Substitutions in a nanobody designed against NifT/FixU

The starting design is a 122-residue nanobody modelled against strands and adjoining loops of NifT/FixU. All structures and outcomes here reflect a model's prediction of the interface, not laboratory measurement.

Target sequence: MKITIRKKGDAFEAYVPKKDLEEKVVAMEHPTLWGGWIRLANGWTFQMPDNDPETPLPITVDARKTSGGED

Starting nanobody: QVQLQESGGGLVQAGGSLRLSCAASGSISSNYLDGWYRQAPGKEREFVATILWDGSTYYADSVKGRFTISRDNAKNTVYLQMNSLKPEDTAVYYCAVFDLDPRPGRPPYDYWGQGTQVTVSS

Predicted starting complex, target first:
Amino acid sequence: MKITIRKKGDAFEAYVPKKDLEEKVVAMEHPTLWGGWIRLANGWTFQMPDNDPETPLPITVDARKTSGGED
Amino acid sequence: QVQLQESGGGLVQAGGSLRLSCAASGSISSNYLDGWYRQAPGKEREFVATILWDGSTYYADSVKGRFTISRDNAKNTVYLQMNSLKPEDTAVYYCAVFDLDPRPGRPPYDYWGQGTQVTVSS
């Protein structure tokens, strides 16, 4: 699933184009967006690909949705 | 382990109000996201509202201004105040708790209640 990550202030937001949904990132497995799971304010969880912690934002990546309110 | 029990569902006329409660038992980390979701027959479960451990709240566009999520930490209970109810709000409402603590090599835990029926008649 494609998601676009952008920085908003001191936080990150994720946009899911397929669902036209934009939600704040509220938790991350690692101190970086990459290589672990992230969780959005609506409870959706994505497994993020590996990437450079200094990767410029915004960026669109393929991420696997792993949990939340629906399959 | 966390167990969740919803209550407060029922039948209400359009324009009416209901308050759902979700009582949690068991142990959970200090870093969590509580939420309400709903599912109408033949439809996908959809996000309704969440409240973060720091008190921040988030709402689906379809319920903004009508629904209010809140938490009573002393009672370990999350509430959904539902005002100005419409027939399209008819669904089974589920509470959920999403554990936000990082666990290396493991996905985060999701806990779900059994659901409570809300029916809004016209």
């Amino acid at each position: 699933m494609k998601i676009t990550i952008r920085k908003k202030g001191d936080a990150f937001e994720a946009y899911v184009p397929k669902k036209d949904l934009e939600e704040k990132v509220v938790a991350m497995e690692h101190p970086t967006l990459w290589g672990g799971w992230i969780r959005l304010a609506n409870g959706w969880t994505f497994q993020m690909p590996d990437n450079d912690p200094e990767t410029p934002l915004p960026i669109t990546v393929d991420a696997r949705k792993t949990s939340g309110g629906e399959d | 382990q966390v167990q969740l029990q919803e209550s407060g569902g029922g039948l209400v006329q359009a324009g009416g109000s209901l308050r759902l409660s979700c009582a949690a038992s068991g142990s959970i980390s200090s870093n969590y996201l509580d939420g309400w979701y709903r599912q109408a027959p033949g439809k996908e479960r959809e996000f309704v509202a969440t409240i973060l451990w720091d008190g921040s709240t988030y709402y689906a566009d379809s319920v903004k201004g009508r629904f209010t999520i809140s938490r009573d930490n002393a009672k370990n209970t999350v509430y959904l105040q539902m005002n100005s109810l419409k027939p399209e709000d008819t669904a089974v409402y589920y509470c959920a708790v999403f554990d936000l603590d990082p666990r290396p090599g493991r996905p985060p835990y999701d806990y779900w209640g059994q659901g409570t029926q809300v029916t809004v008649s016209s």

Numbering is sequential along each chain and follows no antibody scheme. The binder's CDR1 and CDR2 cover target Lys24, Val26 and Ala41, while its framework residues Tyr37 and Phe47 meet target Asn42. CDR3 lies across target Glu29, Trp37 and Arg39, with binder Asp110 forming a salt bridge to the arginine. Each round modifies the best design so far, called the reference. All substitutions are in the binder.

Round 1 combines Tyr58Phe, Phe98Leu and Asp101Thr. Tyr58 in CDR2 rests on target Lys24 and Ala41; in CDR3, Phe98 meets target Arg39 and Gly43, and Asp101 grazes target Trp37. The variant is predicted to bind more strongly than the starting design and becomes the reference. Phe58 and Thr101 keep their predecessors' partners, Leu98 packs only against Gly43, and binder Thr50 loses its packing on target Asn42. The contacts do not explain the gain.

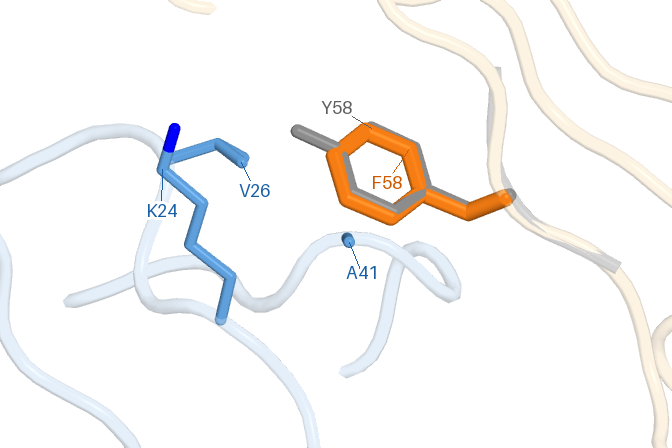
Tyr58Phe beside target Lys24, Val26 and Ala41, with the old side chain gray, the new one orange and target residues blue. Here and below, any dashes link polar atoms that lie close in one sampled model; a bond that most other predictions lack is treated as absent in the text.

Round 2 introduces Leu33Thr, Leu52Asn, Leu98Met and Asp110Pro. The leucines touch target Ala41, Val26 and Gly43, respectively, and Asp110 pairs with target Arg39. Predicted binding declines sharply, and no reliable pose emerges. Losing a salt bridge while making two hydrophobic contacts more polar is a plausible cause.

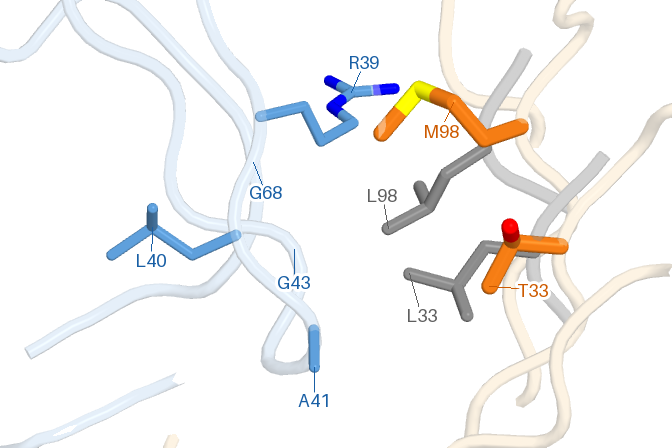
Leu98Met and Leu33Thr, overlaid on the earlier pose, near target Arg39, Ala41 and Gly43.

Round 3 pairs Leu98Phe with Leu100Tyr. Leu98 contacts target Gly43, and Leu100 sits against target Val26, Ala27 and Arg39. The predicted comparison strongly favors the reference, and the variant cannot be placed with confidence. Since the starting design accommodates Phe98, crowding by the larger Tyr100 is the likelier problem.

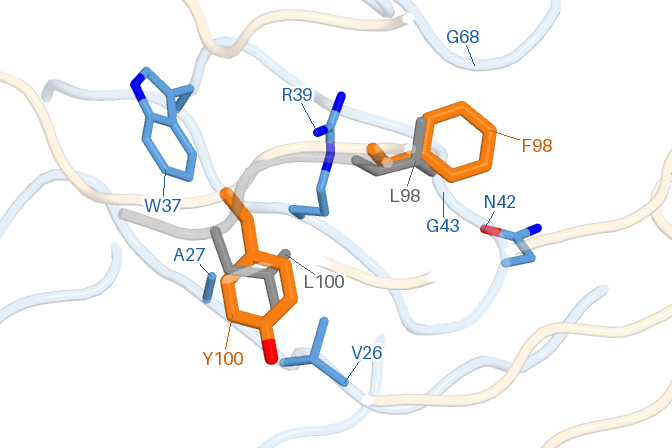
Leu100Tyr and Leu98Phe near target Val26, Ala27, Arg39 and Gly43.

Round 4 makes Tyr32His and Leu33Met in CDR1, and Pro107Leu and Tyr109Asp in CDR3. Tyr32 has no lasting target contact, Leu33 rests on target Ala41, and Pro107 and Tyr109 brush target Trp37 and Arg39, respectively. The variant is predicted to bind more strongly, and all four substitutions are carried forward. Met33 now reaches Val26 and Arg39 as well as Ala41, and Leu107 adds a light touch on target Thr66. His32 remains free, and Asp109 only skims Arg39. Methionine's long, flexible chain may fill the site better, although its contribution is not isolated.

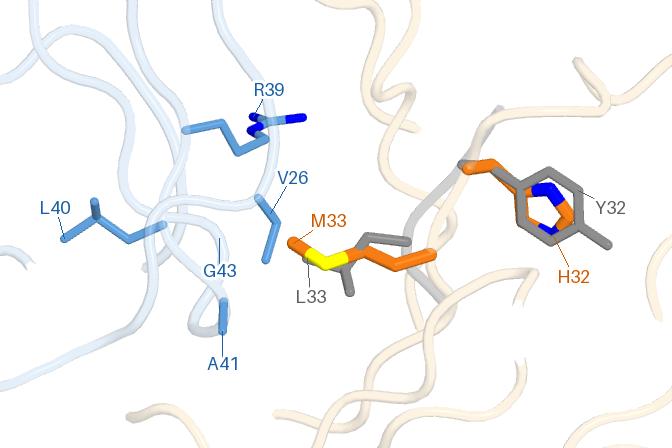
Leu33Met and Tyr32His with target Val26, Arg39 and Ala41.

Round 5 tests Leu52Met and Leu98Arg. Leu52 lies on target Val26, and Leu98 now only grazes target Arg39 and Gly43. Predicted binding falls steeply, with no dependable pose. A positive charge beside Arg39 may be repelled, though the change at position 52 could also be responsible.

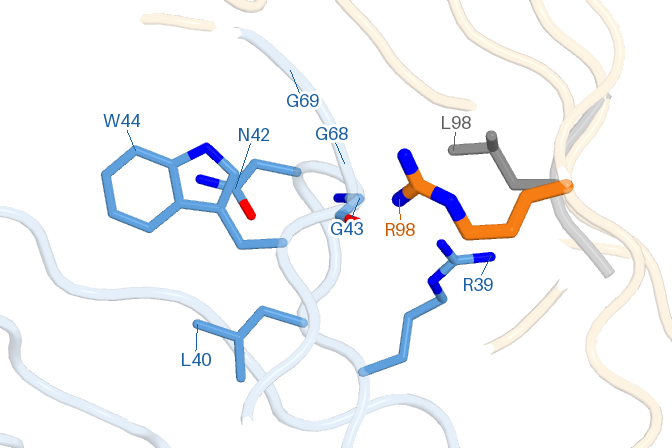
Leu98Arg, overlaid on the earlier pose, near target Arg39, Asn42 and Gly43.

Round 6 combines Met33Ile and Pro102His. Met33 spans target Val26, Arg39 and Ala41, and Pro102 in CDR3 rests on target Glu29. The reference has a large predicted advantage. Ile33 makes only glancing contacts, suggesting that its shorter, branched chain fills the site poorly. His102 adds a hydrogen bond to the Glu29 backbone, and binder Thr50 and Leu98 regain packing, but binder Glu44 approaches the like charge of target Glu70.

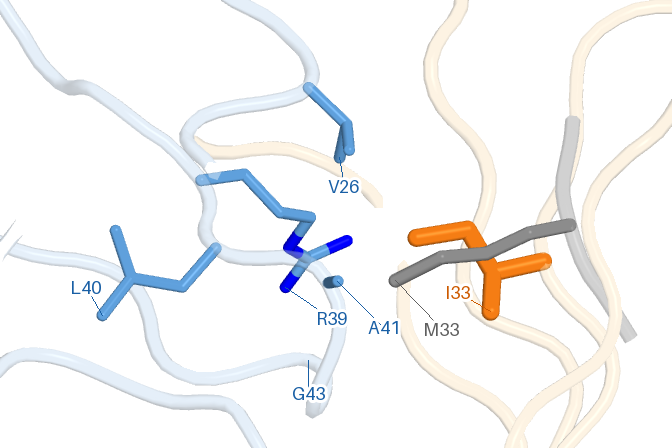
Met33Ile near target Val26, Arg39, Leu40 and Ala41.

Round 7 introduces Phe58Leu, Thr101His and Leu107Val. Phe58 covers target Lys24 and Ala41, Thr101 brushes target Trp37, and Leu107 brushes both Trp37 and target Thr66. The variant is predicted to bind less strongly than the reference. Leu58 trades Lys24 for target Glu23 and Asn42, His101 still grazes Trp37, and Val107 no longer reaches Thr66. Binder Leu100 and Pro102 also lose their packing on target Val26 and Glu29, respectively, suggesting that CDR3 sits less snugly.

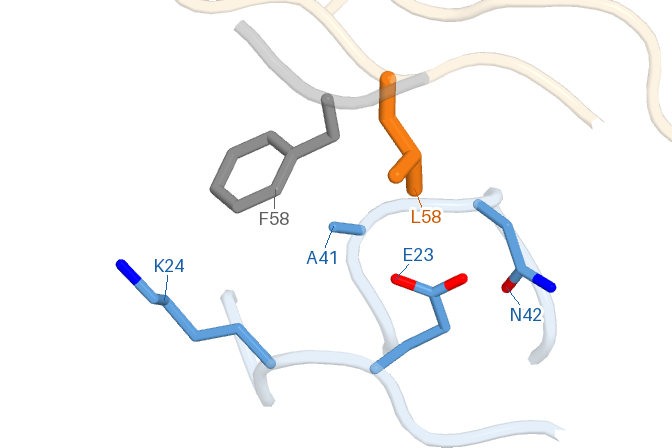
Phe58Leu among target Glu23, Lys24, Ala41 and Asn42.

Round 8 pairs Leu98Tyr with Leu107Ile. Both leucines make light contacts, the first with target Arg39 and Gly43, the second with target Trp37 and Thr66. With these substitutions, predicted binding declines. Tyr98 packs more closely against the same partners, and Ile107 keeps its light contacts, so the interface offers no clear explanation. Closer packing evidently does not guarantee a better prediction.

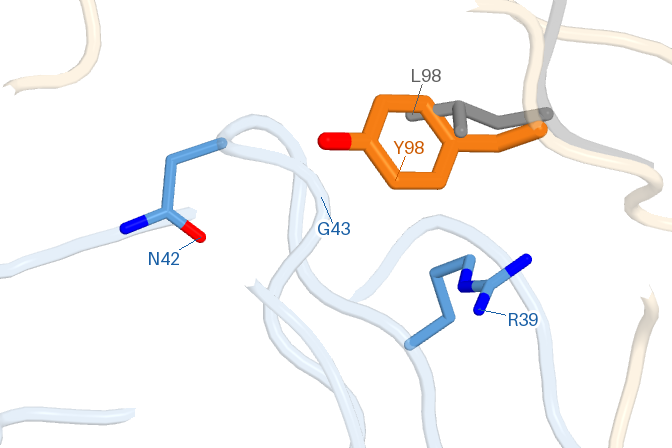
Leu98Tyr beside target Arg39, Asn42 and Gly43.

Round 9 makes Phe58Leu and Leu98Pro, replacing the ring against target Lys24 and Ala41 and the leucine near target Arg39 and Gly43. The prediction favors the reference by a wide margin and gives no settled pose. Leu58 is compatible with a pose in round 7, so suspicion falls on proline, which restricts the backbone and may distort the base of CDR3.

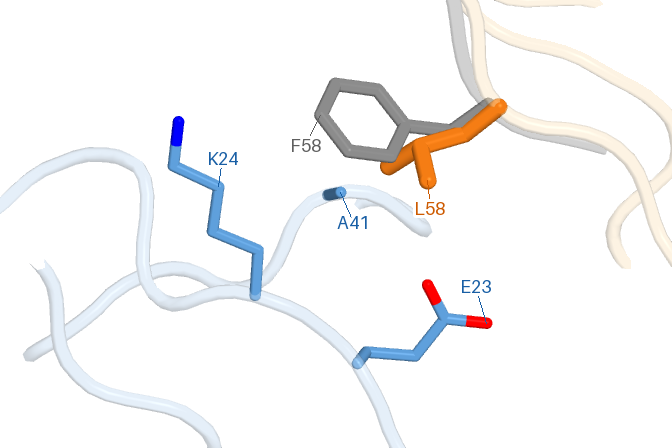
Phe58Leu, overlaid on the earlier pose, near target Glu23, Lys24 and Ala41.

Round 10 combines Leu52Trp, Asp99Gln and Gly105Val. Leu52 contacts target Val26, while Asp99 and Gly105 in CDR3 make backbone hydrogen bonds with target Arg39 and Glu29, respectively. The variant is predicted to bind far less strongly, and its placement is uncertain. Tryptophan may crowd Val26, and valine may disfavor a loop shape that glycine permits.

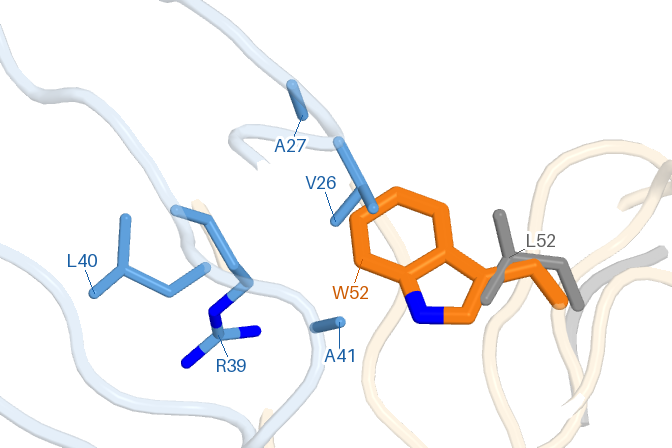
Leu52Trp, overlaid on the earlier pose, near target Val26, Ala27 and Ala41.

Round 11 tests Leu107Ile and Pro108Trp. Leu107 skims target Trp37 and Thr66, and Pro108 lies against Trp37 and target Arg39. Predicted binding drops sharply, without a reliable pose. Because the round 8 variant retains a pose with Ile107, the likelier cause is exchanging a compact, rigid proline for a bulky indole.

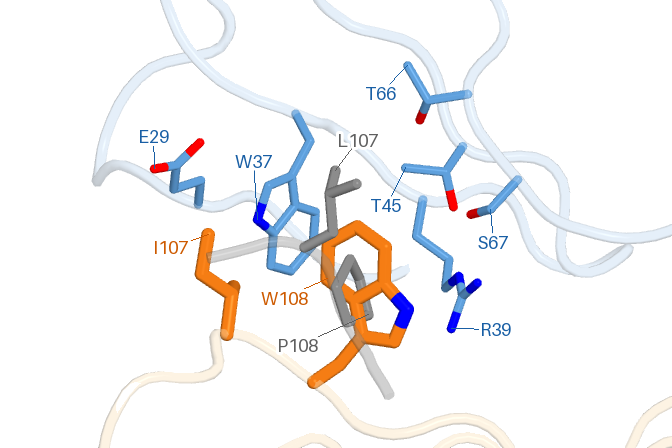
Pro108Trp and Leu107Ile, overlaid on the earlier pose, near target Trp37, Arg39 and Thr66.

Round 12 introduces Trp53Arg and Phe58Tyr in CDR2. Trp53 has no persistent target contact, and Phe58 rests on target Lys24 and Ala41. The predicted comparison is roughly a tie, and the reference is retained. Arg53 stays off the target, Tyr58 keeps the same partners, and binder Trp112 picks up target Gly69. Either aromatic ring appears to suit position 58.

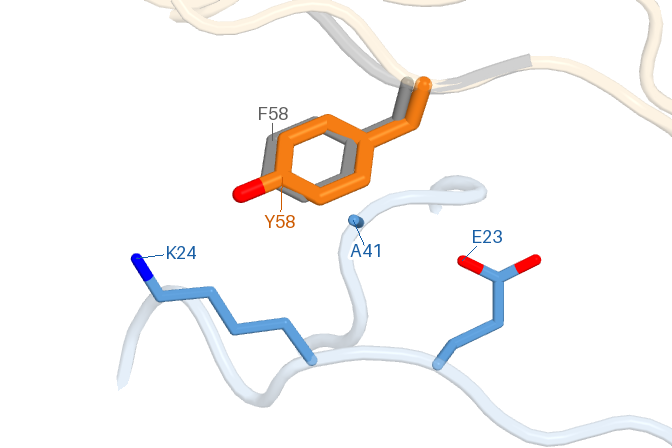
Phe58Tyr beside target Glu23, Lys24 and Ala41.

Round 13 makes Met33Glu, Leu98Tyr, Pro102Trp and Asp109Glu. Met33 covers target Val26, Arg39 and Ala41, and Pro102 meets target Glu29. Leu98 and Asp109 both graze Arg39, with Leu98 also near target Gly43. The variant is predicted to bind much less strongly and has no convincing pose. A charge against Val26 and Ala41, or added bulk at position 102, could account for this.

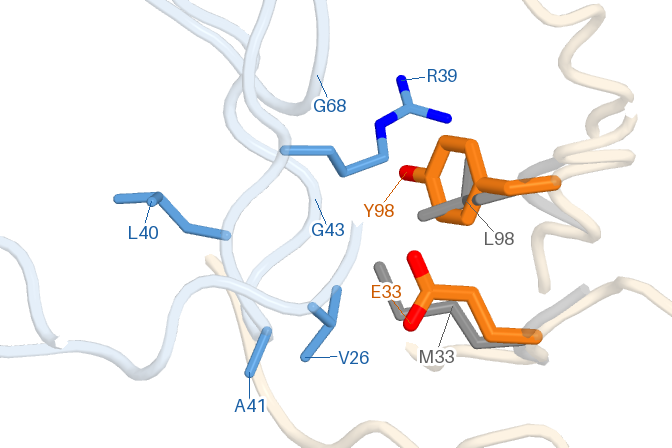
Met33Glu and Leu98Tyr, overlaid on the earlier pose, near target Val26, Arg39, Ala41 and Gly43.

Round 14 pairs Leu52Lys with Leu107Ala. Leu52 sits on target Val26, and Leu107 lightly touches target Trp37 and Thr66. Predicted binding weakens. Lys52 still meets Val26, presumably through its hydrocarbon stem, but Ala107 loses Thr66 and binder Met33 loses target Arg39. New packing by binder Tyr37, Phe58 and Pro108 apparently fails to compensate.

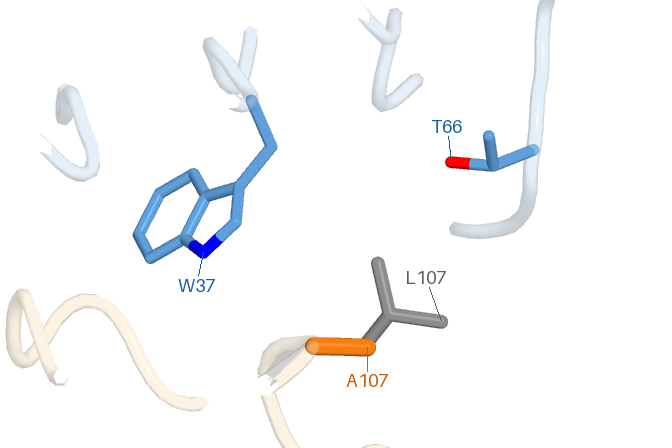
Leu107Ala with target Trp37 and Thr66.

Round 15 combines Leu52Phe, Pro102Ile and Pro104Gly. Leu52 contacts target Val26, Pro102 rests on target Glu29, and Pro104 just reaches that glutamate. The reference is heavily favored in the prediction, and the variant's pose is unresolved. Removing both prolines may loosen CDR3, while phenylalanine may fit poorly against Val26.

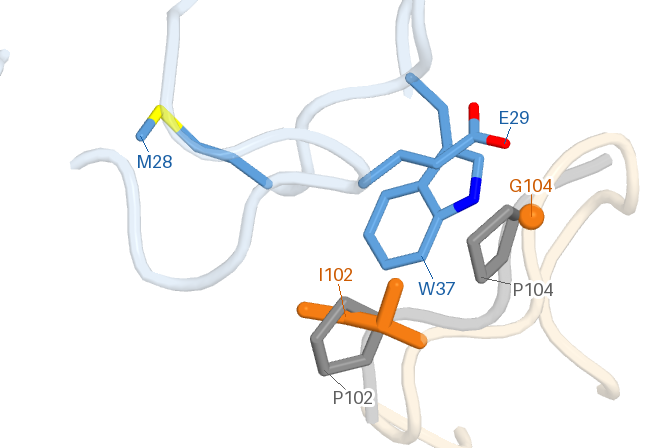
Pro102Ile and Pro104Gly near target Met28, Glu29 and Trp37.

Round 16 introduces Phe58Tyr, Pro102Ala, Arg103Tyr and Pro104Asn. Phe58 covers target Lys24 and Ala41, and Pro102 meets target Glu29. Arg103 and Pro104 graze Glu29, with Arg103 also brushing target Trp37. The variant is predicted to bind less strongly. Tyr58 and Ala102 preserve their contacts, Tyr103 loses Trp37, and Asn104 additionally skims target His30. Given round 12, the cost probably lies in CDR3, which gives up proline rigidity and a positive charge near Glu29.

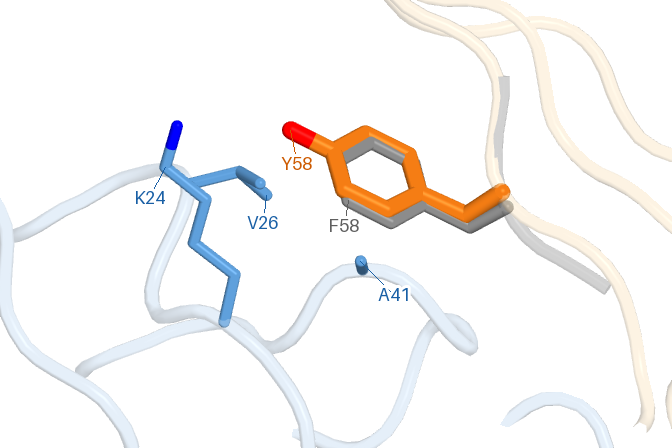
Phe58Tyr with target Lys24, Val26 and Ala41.

Round 17 tests Pro102Tyr and Arg106Leu. Pro102 lies against target Glu29, and Arg106 makes a backbone hydrogen bond with target Trp37. Predicted binding declines greatly. Both interactions survive, but binder Leu100 loses target Val26. A shift in CDR3 is possible, though so small a change in contacts hardly explains the size of the loss.

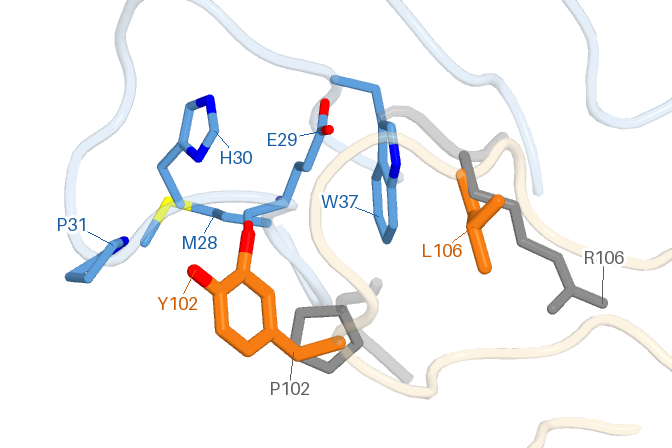
Pro102Tyr and Arg106Leu near target Glu29, His30 and Trp37.

Round 18 makes Asp34Met in CDR1 and Trp53Ile in CDR2, where neither original residue has a stable target contact. The predicted advantage goes to the variant, which becomes the reference. Neither new side chain engages the target steadily, so the benefit may be indirect, perhaps through support of neighboring binder residues Met33 and Leu52.

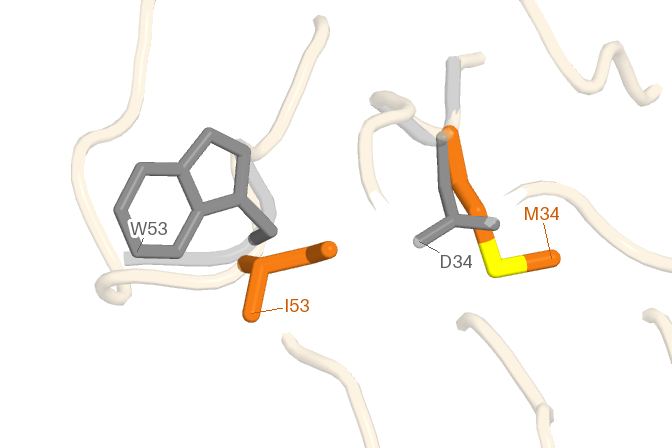
Asp34Met and Trp53Ile, with no target residue close enough to be drawn.

The round 18 design is the best overall, carrying Tyr32His, Leu33Met, Asp34Met, Trp53Ile, Tyr58Phe, Phe98Leu, Asp101Thr, Pro107Leu and Tyr109Asp. It is predicted to bind far better than the starting design, with moderate confidence in its interface.

Final nanobody: QVQLQESGGGLVQAGGSLRLSCAASGSISSNHMMGWYRQAPGKEREFVATILIDGSTFYADSVKGRFTISRDNAKNTVYLQMNSLKPEDTAVYYCAVLDLTPRPGRLPDDYWGQGTQVTVSS

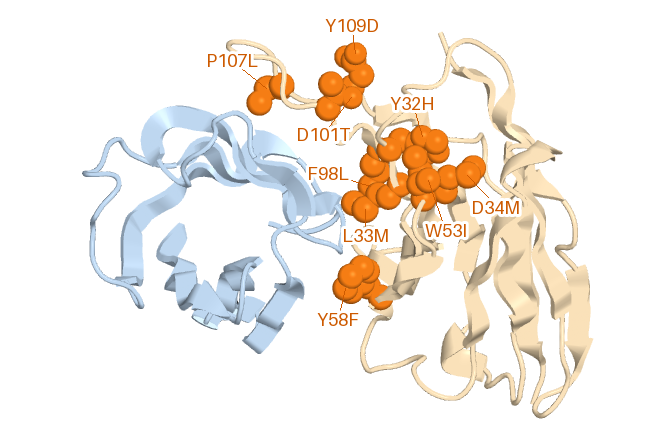
The final complex, with the target pale blue, the binder pale orange and side chains that differ from the start as orange spheres.

For this target, the predictions favor nonpolar coverage of target Val26 and Ala41: flexible methionine at binder position 33, leucines at 52 and 100, and an aromatic ring at 58 that also meets target Lys24. Binder Tyr37, Phe47 and Thr50 hold the target's Ala41–Asn42 loop. In CDR3, the favored design keeps Pro102 against target Glu29, Leu107 and Pro108 against target Trp37, Asp110 paired with target Arg39, and backbone hydrogen bonds from positions 99, 105 and 106. Because substitutions always come in groups, these individual preferences remain inferences. The predictions argue against polar or β-branched residues at 33, replacing Leu52, arginine or proline at 98, and bulky rings at 100, 102 or 108.